Engineer: The target is a bacterial DUF3782 domain-containing protein: MNDKNEKEAEIDLLLVNKEYSLAVETKTTLTVEDIKNYIQRLDKLQKYPIRTILNTKLIGAVAGINIESDAGKYAYSQGLFVLKQKGEIVEIANDDKFKPREWEIK

The starting design is an 89-residue minibinder: GLRFYLIVGDRIFEAPSDDFEEAFEELYERLRRELEISEAERRFLRRVFYAAIAFAYSLPSFDKERVLKLMEKLGVPPSVRDEIEKLLQ

This is the structural model for those sequences.
Amino acid sequence: MNDKNEKEAEIDLLLVNKEYSLAVETKTTLTVEDIKNYIQRLDKLQKYPIRTILNTKLIGAVAGINIESDAGKYAYSQGLFVLKQKGEIVEIANDDKFKPREWEIK
Amino acid sequence: GLRFYLIVGDRIFEAPSDDFEEAFEELYERLRRELEISEAERRFLRRVFYAAIAFAYSLPSFDKERVLKLMEKLGVPPSVRDEIEKLLQ
């Protein structure tokens, strides 16, 4: 989701089980700058966690309808899952050698 | 169990339902109070929501067969399993 007035709105989908938290940042178009900003927010969330993710390992994912070529590679290099729209489905762009970064919360 | 949240700025909203489709609709209703969202964007968000569920069942590594096995064992409704299976192709 693109937010033209990004004064204070940060929107993420968060799924939590007893061992892992998965945060998904969704944008219409993903850029390298978006990935850098998202990583900073995950770093901050590790340092100042909300109660719901305590004692979990946080994993990050980014999702985009359009993904700039450099943004996908950068997200992969930073240990983020990359979700891309392909027709009527969402595909995982990461190959089977990918290992996600885990932000330990606590 | 899997819990679902929407984070908007410094606010967090938890979906009260454990039904995946109801949970999506509850979070989406909260989201559209904050943002103008096109129908195309809504469809994309729904697909991302189900992909995220598939990830959550397979973390830390993605495994299509593990996800499908777990959903069957947990009694996930067939309509939801069909959506996720499409995503795993």

Where do they meet?

Analyst: The binder's first strand pairs with the target backbone at Glu10, Asp12, Leu14 and Val16. Its second helix lies across a largely hydrophobic sheet that includes target Leu13, Leu15, Ala63, Phe81, Leu83 and Val90. These structures and all effects on binding are model predictions, with no assay behind them.

Engineer: The starting design is our first reference. Binder Ile37 sits in a loop, with no stable target contact. If Ile37Thr were made, would binding suffer?

Analyst: Yes, predicted binding would suffer badly, with no reliable bound arrangement. Isoleucine may support the binder's own packing in a way the smaller, polar threonine cannot.

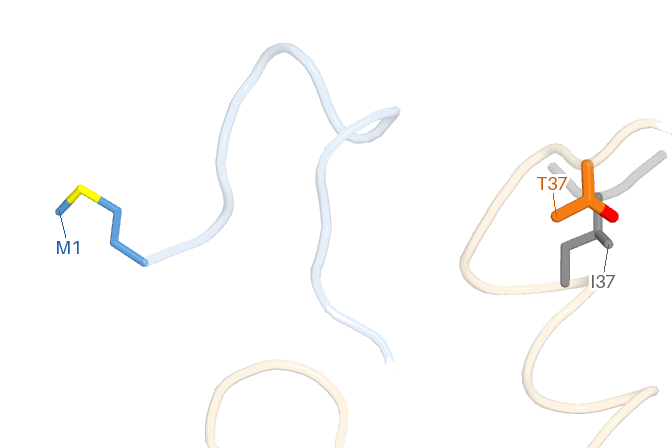
Ile37Thr with target Met1, showing the old side chain in gray, the new one in orange and the target in blue. Throughout, dashed lines are the polar contacts of just the one model drawn; the text counts only contacts that most of the models share.

Engineer: Binder Arg3 pairs with the backbone of target Val16, while Leu27, in the binder's first helix, grazes target Leu13. How would you describe the impact of Arg3Phe/Leu27Ile?

Analyst: Strongly negative, most likely. The binder can no longer be placed with confidence. Losing a charge on the strand or putting a beta-branched residue in the helix could be responsible.

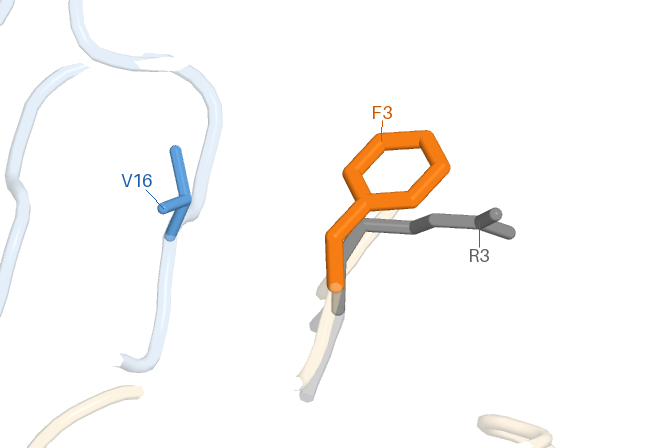
Arg3Phe with target Val16.

Engineer: Binder Glu36 is a loop residue without a lasting target contact. Predict the consequence of Glu36Gly for engagement.

Analyst: Probably much weaker engagement, and no dependable complex emerges. The contacts don't explain it, though glycine may loosen the loop leading into the second helix.

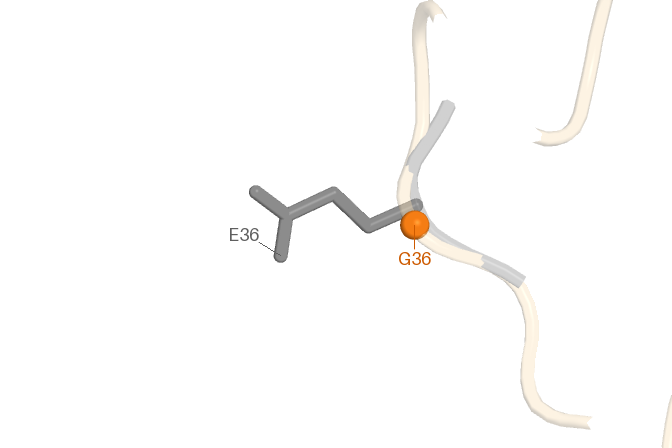
Glu36Gly, with no target residue close enough to draw.

Engineer: Binder Ile7 pairs with target Asp12 and rests against it and target Leu14. Ile53, in the binder's second helix, meets target Leu15. Is Ile7Asn/Ile53Met harmful or helpful?

Analyst: Very harmful, the prediction suggests, and the docking becomes uncertain. Polar asparagine is a poor substitute for isoleucine in a strand covering a leucine, but the methionine may contribute too.

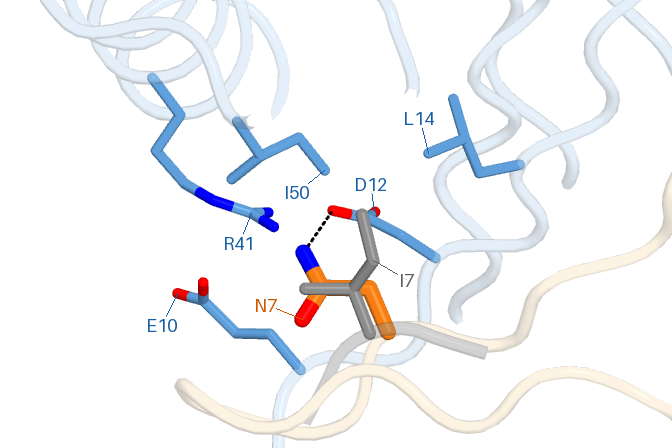
Ile7Asn with target residues including Glu10, Asp12 and Leu14.

Engineer: Val8, on the binder's first strand, only brushes target Glu10. Would binding suffer with Val8Met?

Analyst: No, it is expected to hold steady. Methionine makes the same glancing contact, so its extra length seems to add little. The reference keeps valine.

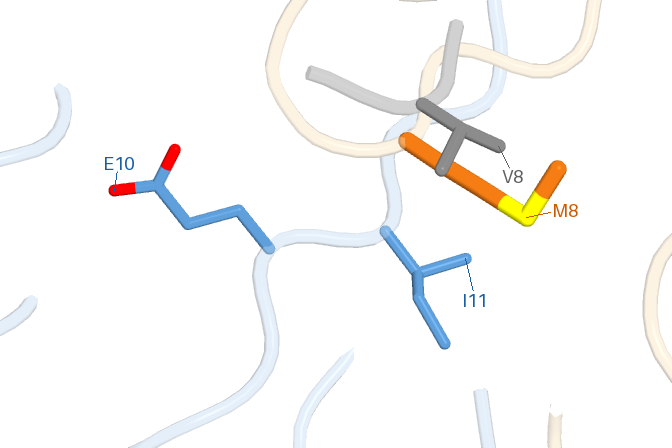
Val8Met with target Glu10 and Ile11.

Engineer: Pro78, in the binder's fourth helix, has no regular contact with the target. What impact does Pro78Lys have?

Analyst: Positive, most likely, and this becomes the reference. Lysine also stays off the target, but hydrogen bonds appear from the backbones of binder Ala56 and Leu87 to target Asn17 and Val90, respectively. Some packing against target Ile89 and Val90 is lost. Replacing proline may let the helix settle differently.

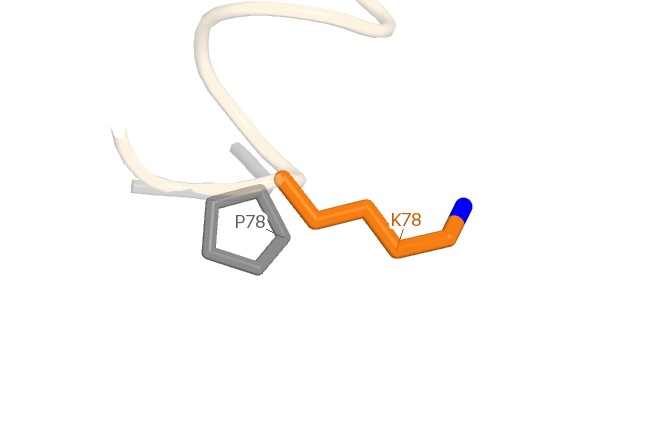
Pro78Lys, with no target residue within drawing range.

Engineer: In that same helix, binder Lys86 skims target Ile89. What do you predict for Lys86His?

Analyst: Probably no change in engagement. Histidine touches just as lightly, which may explain the tolerance. Binder Leu6 picks up target Ile11, but the mutation is not kept.

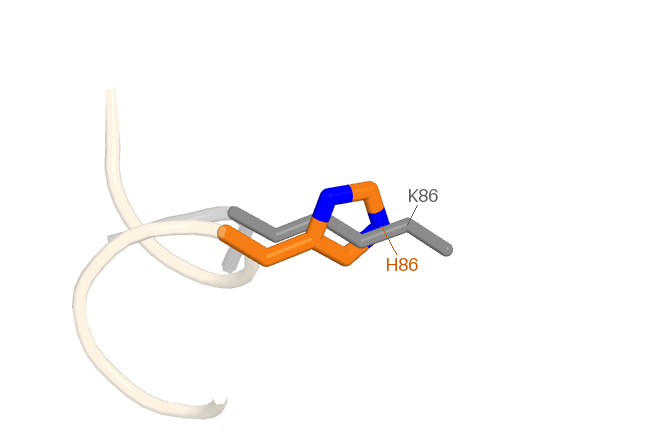
Lys86His, with no target residue near enough to show.

Engineer: Ala52, in the binder's second helix, sits against target Leu15. Is Ala52Ile harmful or helpful?

Analyst: Severely harmful in the model, with no convincing placement of the binder. The helix probably lies too close to the sheet here to admit a branched side chain.

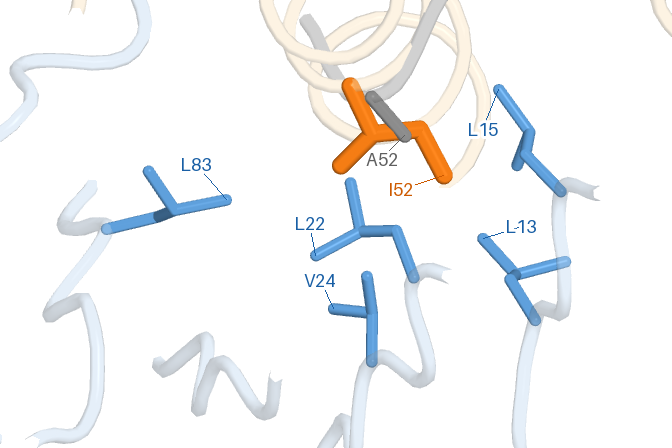
Ala52Ile among target Leu13, Leu15, Leu22, Val24 and Leu83.

Engineer: If Ala52Tyr were made at that same contact with target Leu15, would binding suffer?

Analyst: Yes, computed binding would fall sharply, again without a trustworthy complex. An aliphatic and an aromatic replacement both fare badly, which points to size as the constraint.

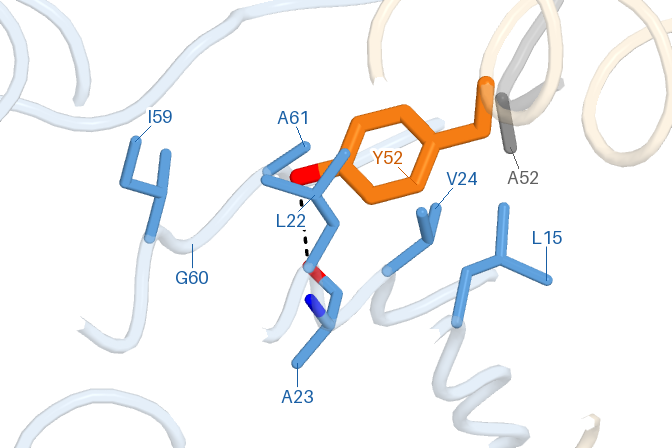
Ala52Tyr with target residues including Leu15, Leu22, Val24 and Ala61.

Engineer: In the binder's loops, Phe62 leans on target Ile92, and binder Leu88 grazes target Val90 and Ile92. How would you describe the impact of Phe62Leu/Leu88Trp?

Analyst: Negligible, most likely. Both new residues meet target Ile92, and the leucine also reaches target Phe81. The second helix gains packing, but binder Leu87 loses its backbone bond to target Val90 and its contact with target Ile89. These shifts may cancel, and the reference stands.

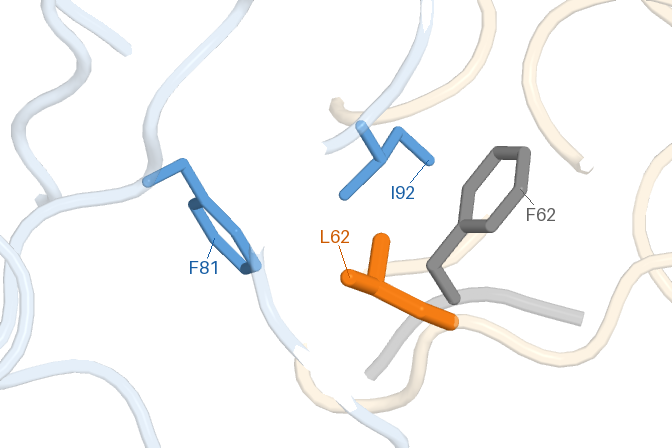
Phe62Leu with target Phe81 and Ile92.

Engineer: Binder Tyr5 pairs with target Leu14 and covers target Leu14, Val16 and Thr52. Binder Glu41 now only brushes target Thr28. Predict the consequence of Tyr5Met/Glu41Pro.

Analyst: Probably far weaker engagement, with no well-defined binding mode. The first strand loses a broad ring, and the second helix receives a proline, which cannot donate a backbone hydrogen bond. Either could be costly.

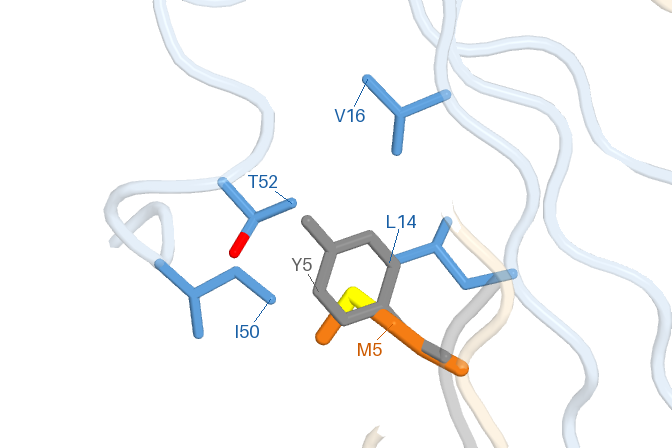
Tyr5Met with target Leu14, Val16, Ile50 and Thr52.

Engineer: Phe44, on the binder's second helix, nestles among target Thr26, Ala63, Gly64, Ile65 and Gln85. Binder loop residue Leu59 meets target Tyr20 and Ile59. Is Phe44Ile/Leu59Gln harmful or helpful?

Analyst: Very harmful, by prediction, and the binder's position becomes unclear. Isoleucine probably cannot fill the ring's space, and glutamine makes a hydrophobic contact polar, though their effects cannot be separated.

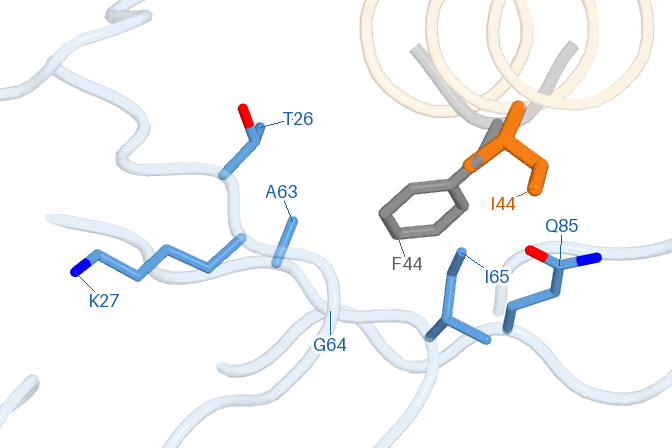
Phe44Ile with target residues including Thr26, Ala63, Gly64, Ile65 and Gln85.

Engineer: Return to binder Tyr5, lying over target Leu14, Val16 and Thr52. If Tyr5Phe were made, would binding suffer?

Analyst: No, predicted binding would actually improve, so the reference takes this mutation. Phenylalanine keeps those contacts and the backbone pairing. Binder Leu45 gains target Ile11, while the bond to target Asn17 goes. This mostly nonpolar patch seems to prefer the ring without its hydroxyl.

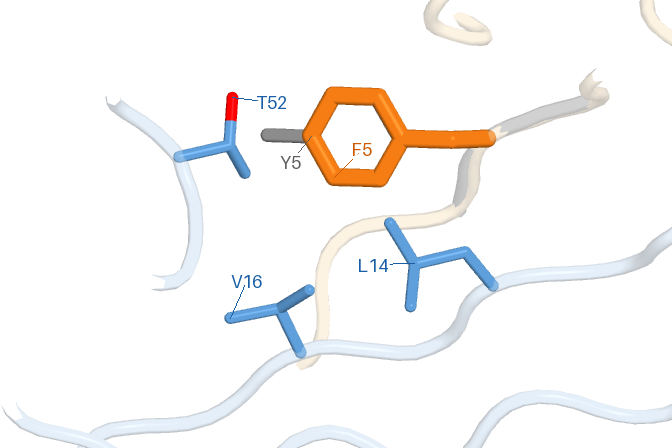
Tyr5Phe with target Leu14, Val16 and Thr52.

Engineer: Binder Phe62 rests on target Ile92, and binder Lys86 skims target Ile89. What is the impact of Phe62Leu/Lys86Asp?

Analyst: Negative, most likely. Leucine hardly reaches target Ile92, and aspartate makes no stable contact. Despite some new packing elsewhere, binder Arg47 and Leu87 lose their hydrogen bonds to target Gln85 and Val90. Phe62Leu was tolerated alongside Leu88Trp, so its partner seems to matter: tryptophan may compensate, or aspartate may hurt.

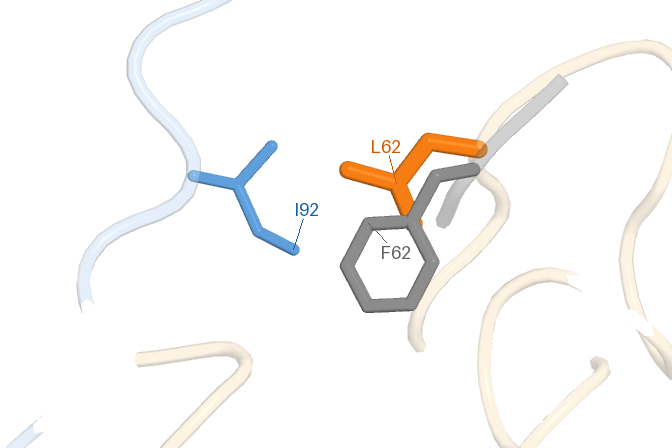
Phe62Leu with target Ile92.

Engineer: Binder Gly1 brushes target Val16 and Asn17. Phe55, in the binder's second helix, presses on target Phe81, Leu83 and Ile92. Predict the consequence of Gly1Ser/Phe55Met.

Analyst: Probably stronger engagement, and both join the reference. Serine remains peripheral, while methionine keeps the ring's partners and adds target Leu22. Packing also shifts near the binder's tail, where Leu88 gains target Ile92. A flexible chain may fit this hydrophobic patch better, although neither mutation is tested alone.

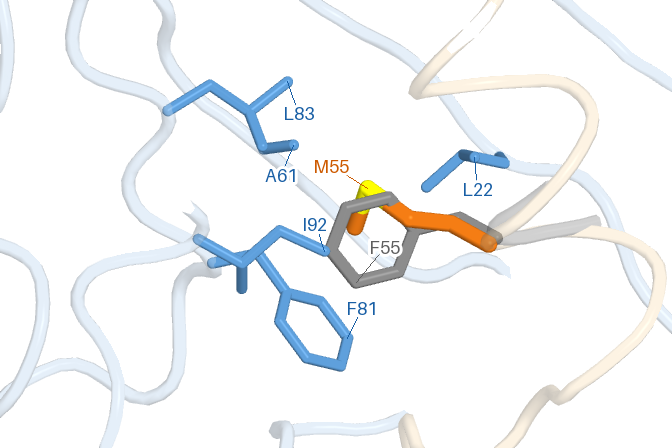
Phe55Met among target Leu22, Ala61, Phe81, Leu83 and Ile92.

Engineer: Binder Arg3 holds target Val16 through a backbone hydrogen bond. Is Arg3Ser harmful or helpful?

Analyst: Very harmful, according to the model. That bond survives, but the binder's tail loses its backbone bond to target Val90 and packing on target Ile89 and Ile92, even as packing on target Val90 grows. The local contacts don't explain so large an effect.

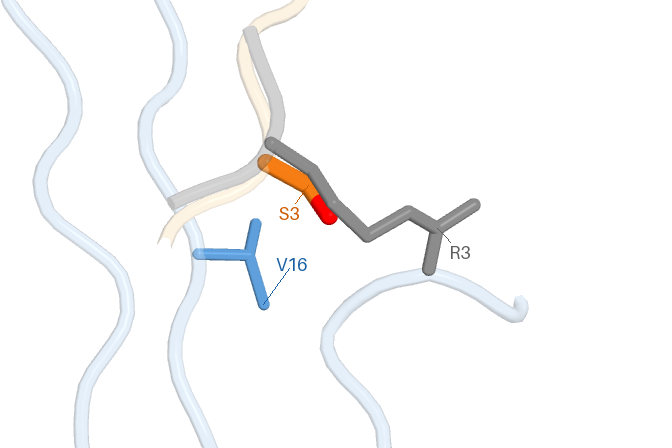
Arg3Ser with target Val16.

Engineer: Ile12, on the binder's second strand, lightly touches target Leu14, Ile50 and Thr52. Binder Ile53 now just grazes target Leu15. Would binding suffer with Ile12Met/Ile53Val?

Analyst: Yes, it is predicted to suffer. Methionine settles against target Ile50 and valine against target Leu15, while binder Leu88 loses target Ile92. Closer local contact is evidently not enough, perhaps because the binder's own packing pays for it.

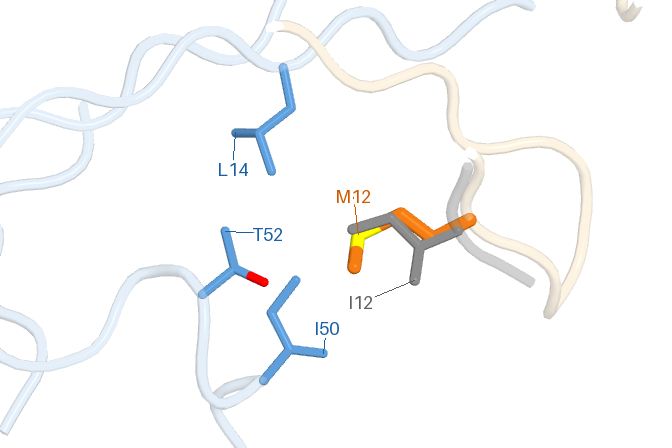
Ile12Met with target Leu14, Ile50 and Thr52.

Engineer: Take binder Arg3 again, paired with target Val16. How would you describe the impact of Arg3Gly?

Analyst: Negative, most likely, though less so than serine. The backbone bond and other contacts remain. Arginine may contribute through charge or by supporting the fold, but the contacts don't show why glycine costs less.

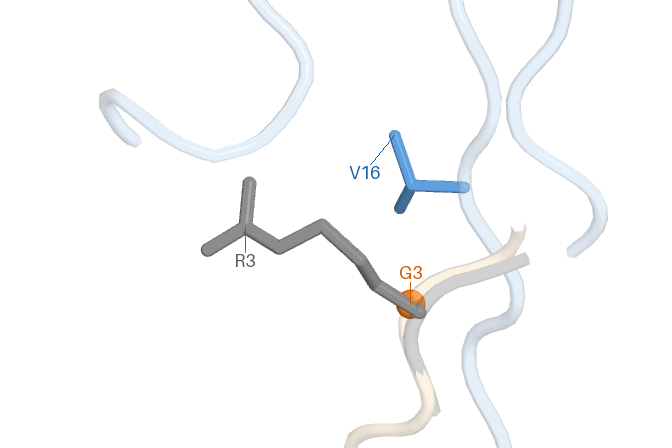
Arg3Gly with target Val16.

Engineer: Ala56, in the binder's second helix, grazes target Leu15, Asn17 and Leu22. Binder Leu74, in the third helix, has no lasting target contact. What do you predict for Ala56Ser/Leu74Arg?

Analyst: Probably stronger engagement, so both are kept. Serine makes the same light contacts and arginine stays off the target, while binder Leu6 and Val8 gain packing against target Ile11. The benefit may be indirect, and it cannot be assigned to either mutation.

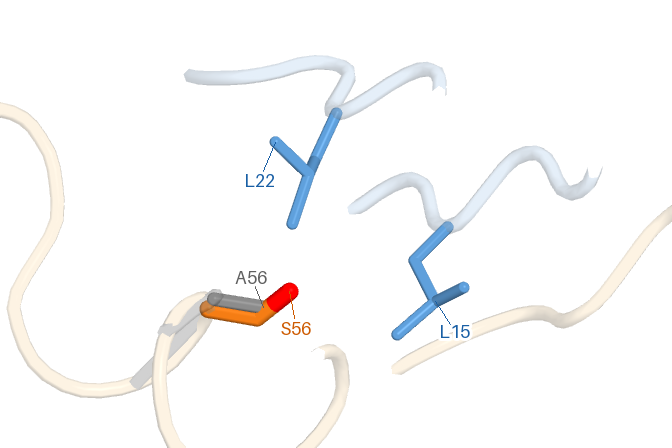
Ala56Ser with target Leu15 and Leu22.

Engineer: Which design is best overall?

Analyst: The one carrying Gly1Ser/Tyr5Phe/Phe55Met/Ala56Ser/Leu74Arg/Pro78Lys, which has a confidently modelled interface and is predicted to bind far better than the start: SLRFFLIVGDRIFEAPSDDFEEAFEELYERLRRELEISEAERRFLRRVFYAAIAMSYSLPSFDKERVLKLMEKRGVPKSVRDEIEKLLQ

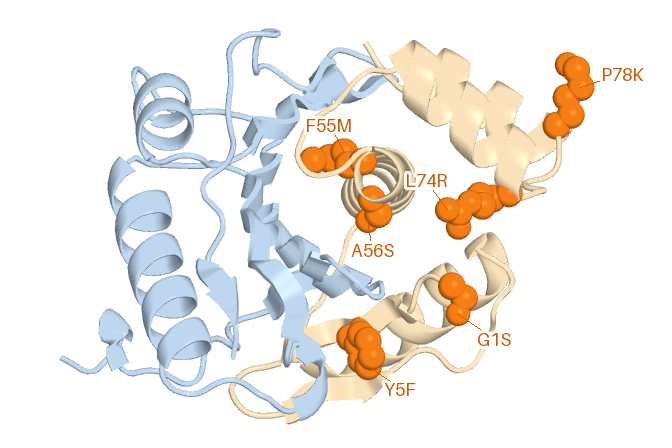
The final complex, with the target in pale blue, the binder in pale orange and side chains that differ from the start as orange spheres.

Engineer: So what does this target want from a binder?

Analyst: The predictions favor a strand paired along target Glu10 to Val16, with nonpolar side chains over target Ile11 and Leu14. On the binder, that includes phenylalanine at 5 and probably isoleucine at 7. Arginine is preferred at 3, although its contact is through the backbone.

Along the binder's second helix, they favor side chains sized to the sheet beneath: probably an aromatic at 44, a small alanine at 52 and a hydrophobic residue such as methionine at 55. Binder Glu41 and Arg47 supply hydrogen bonds, binder Leu59 and Phe62 extend the hydrophobic cover, and the tail pairs with target Val90.

They argue against bulk at binder position 52, glycine at 36 and threonine at 37. Less certainly, since these come in pairs, they disfavor polar residues at 7 or 59 and proline at 41. Positions away from the target deserve attention too, as the predicted gain from lysine at 78 shows.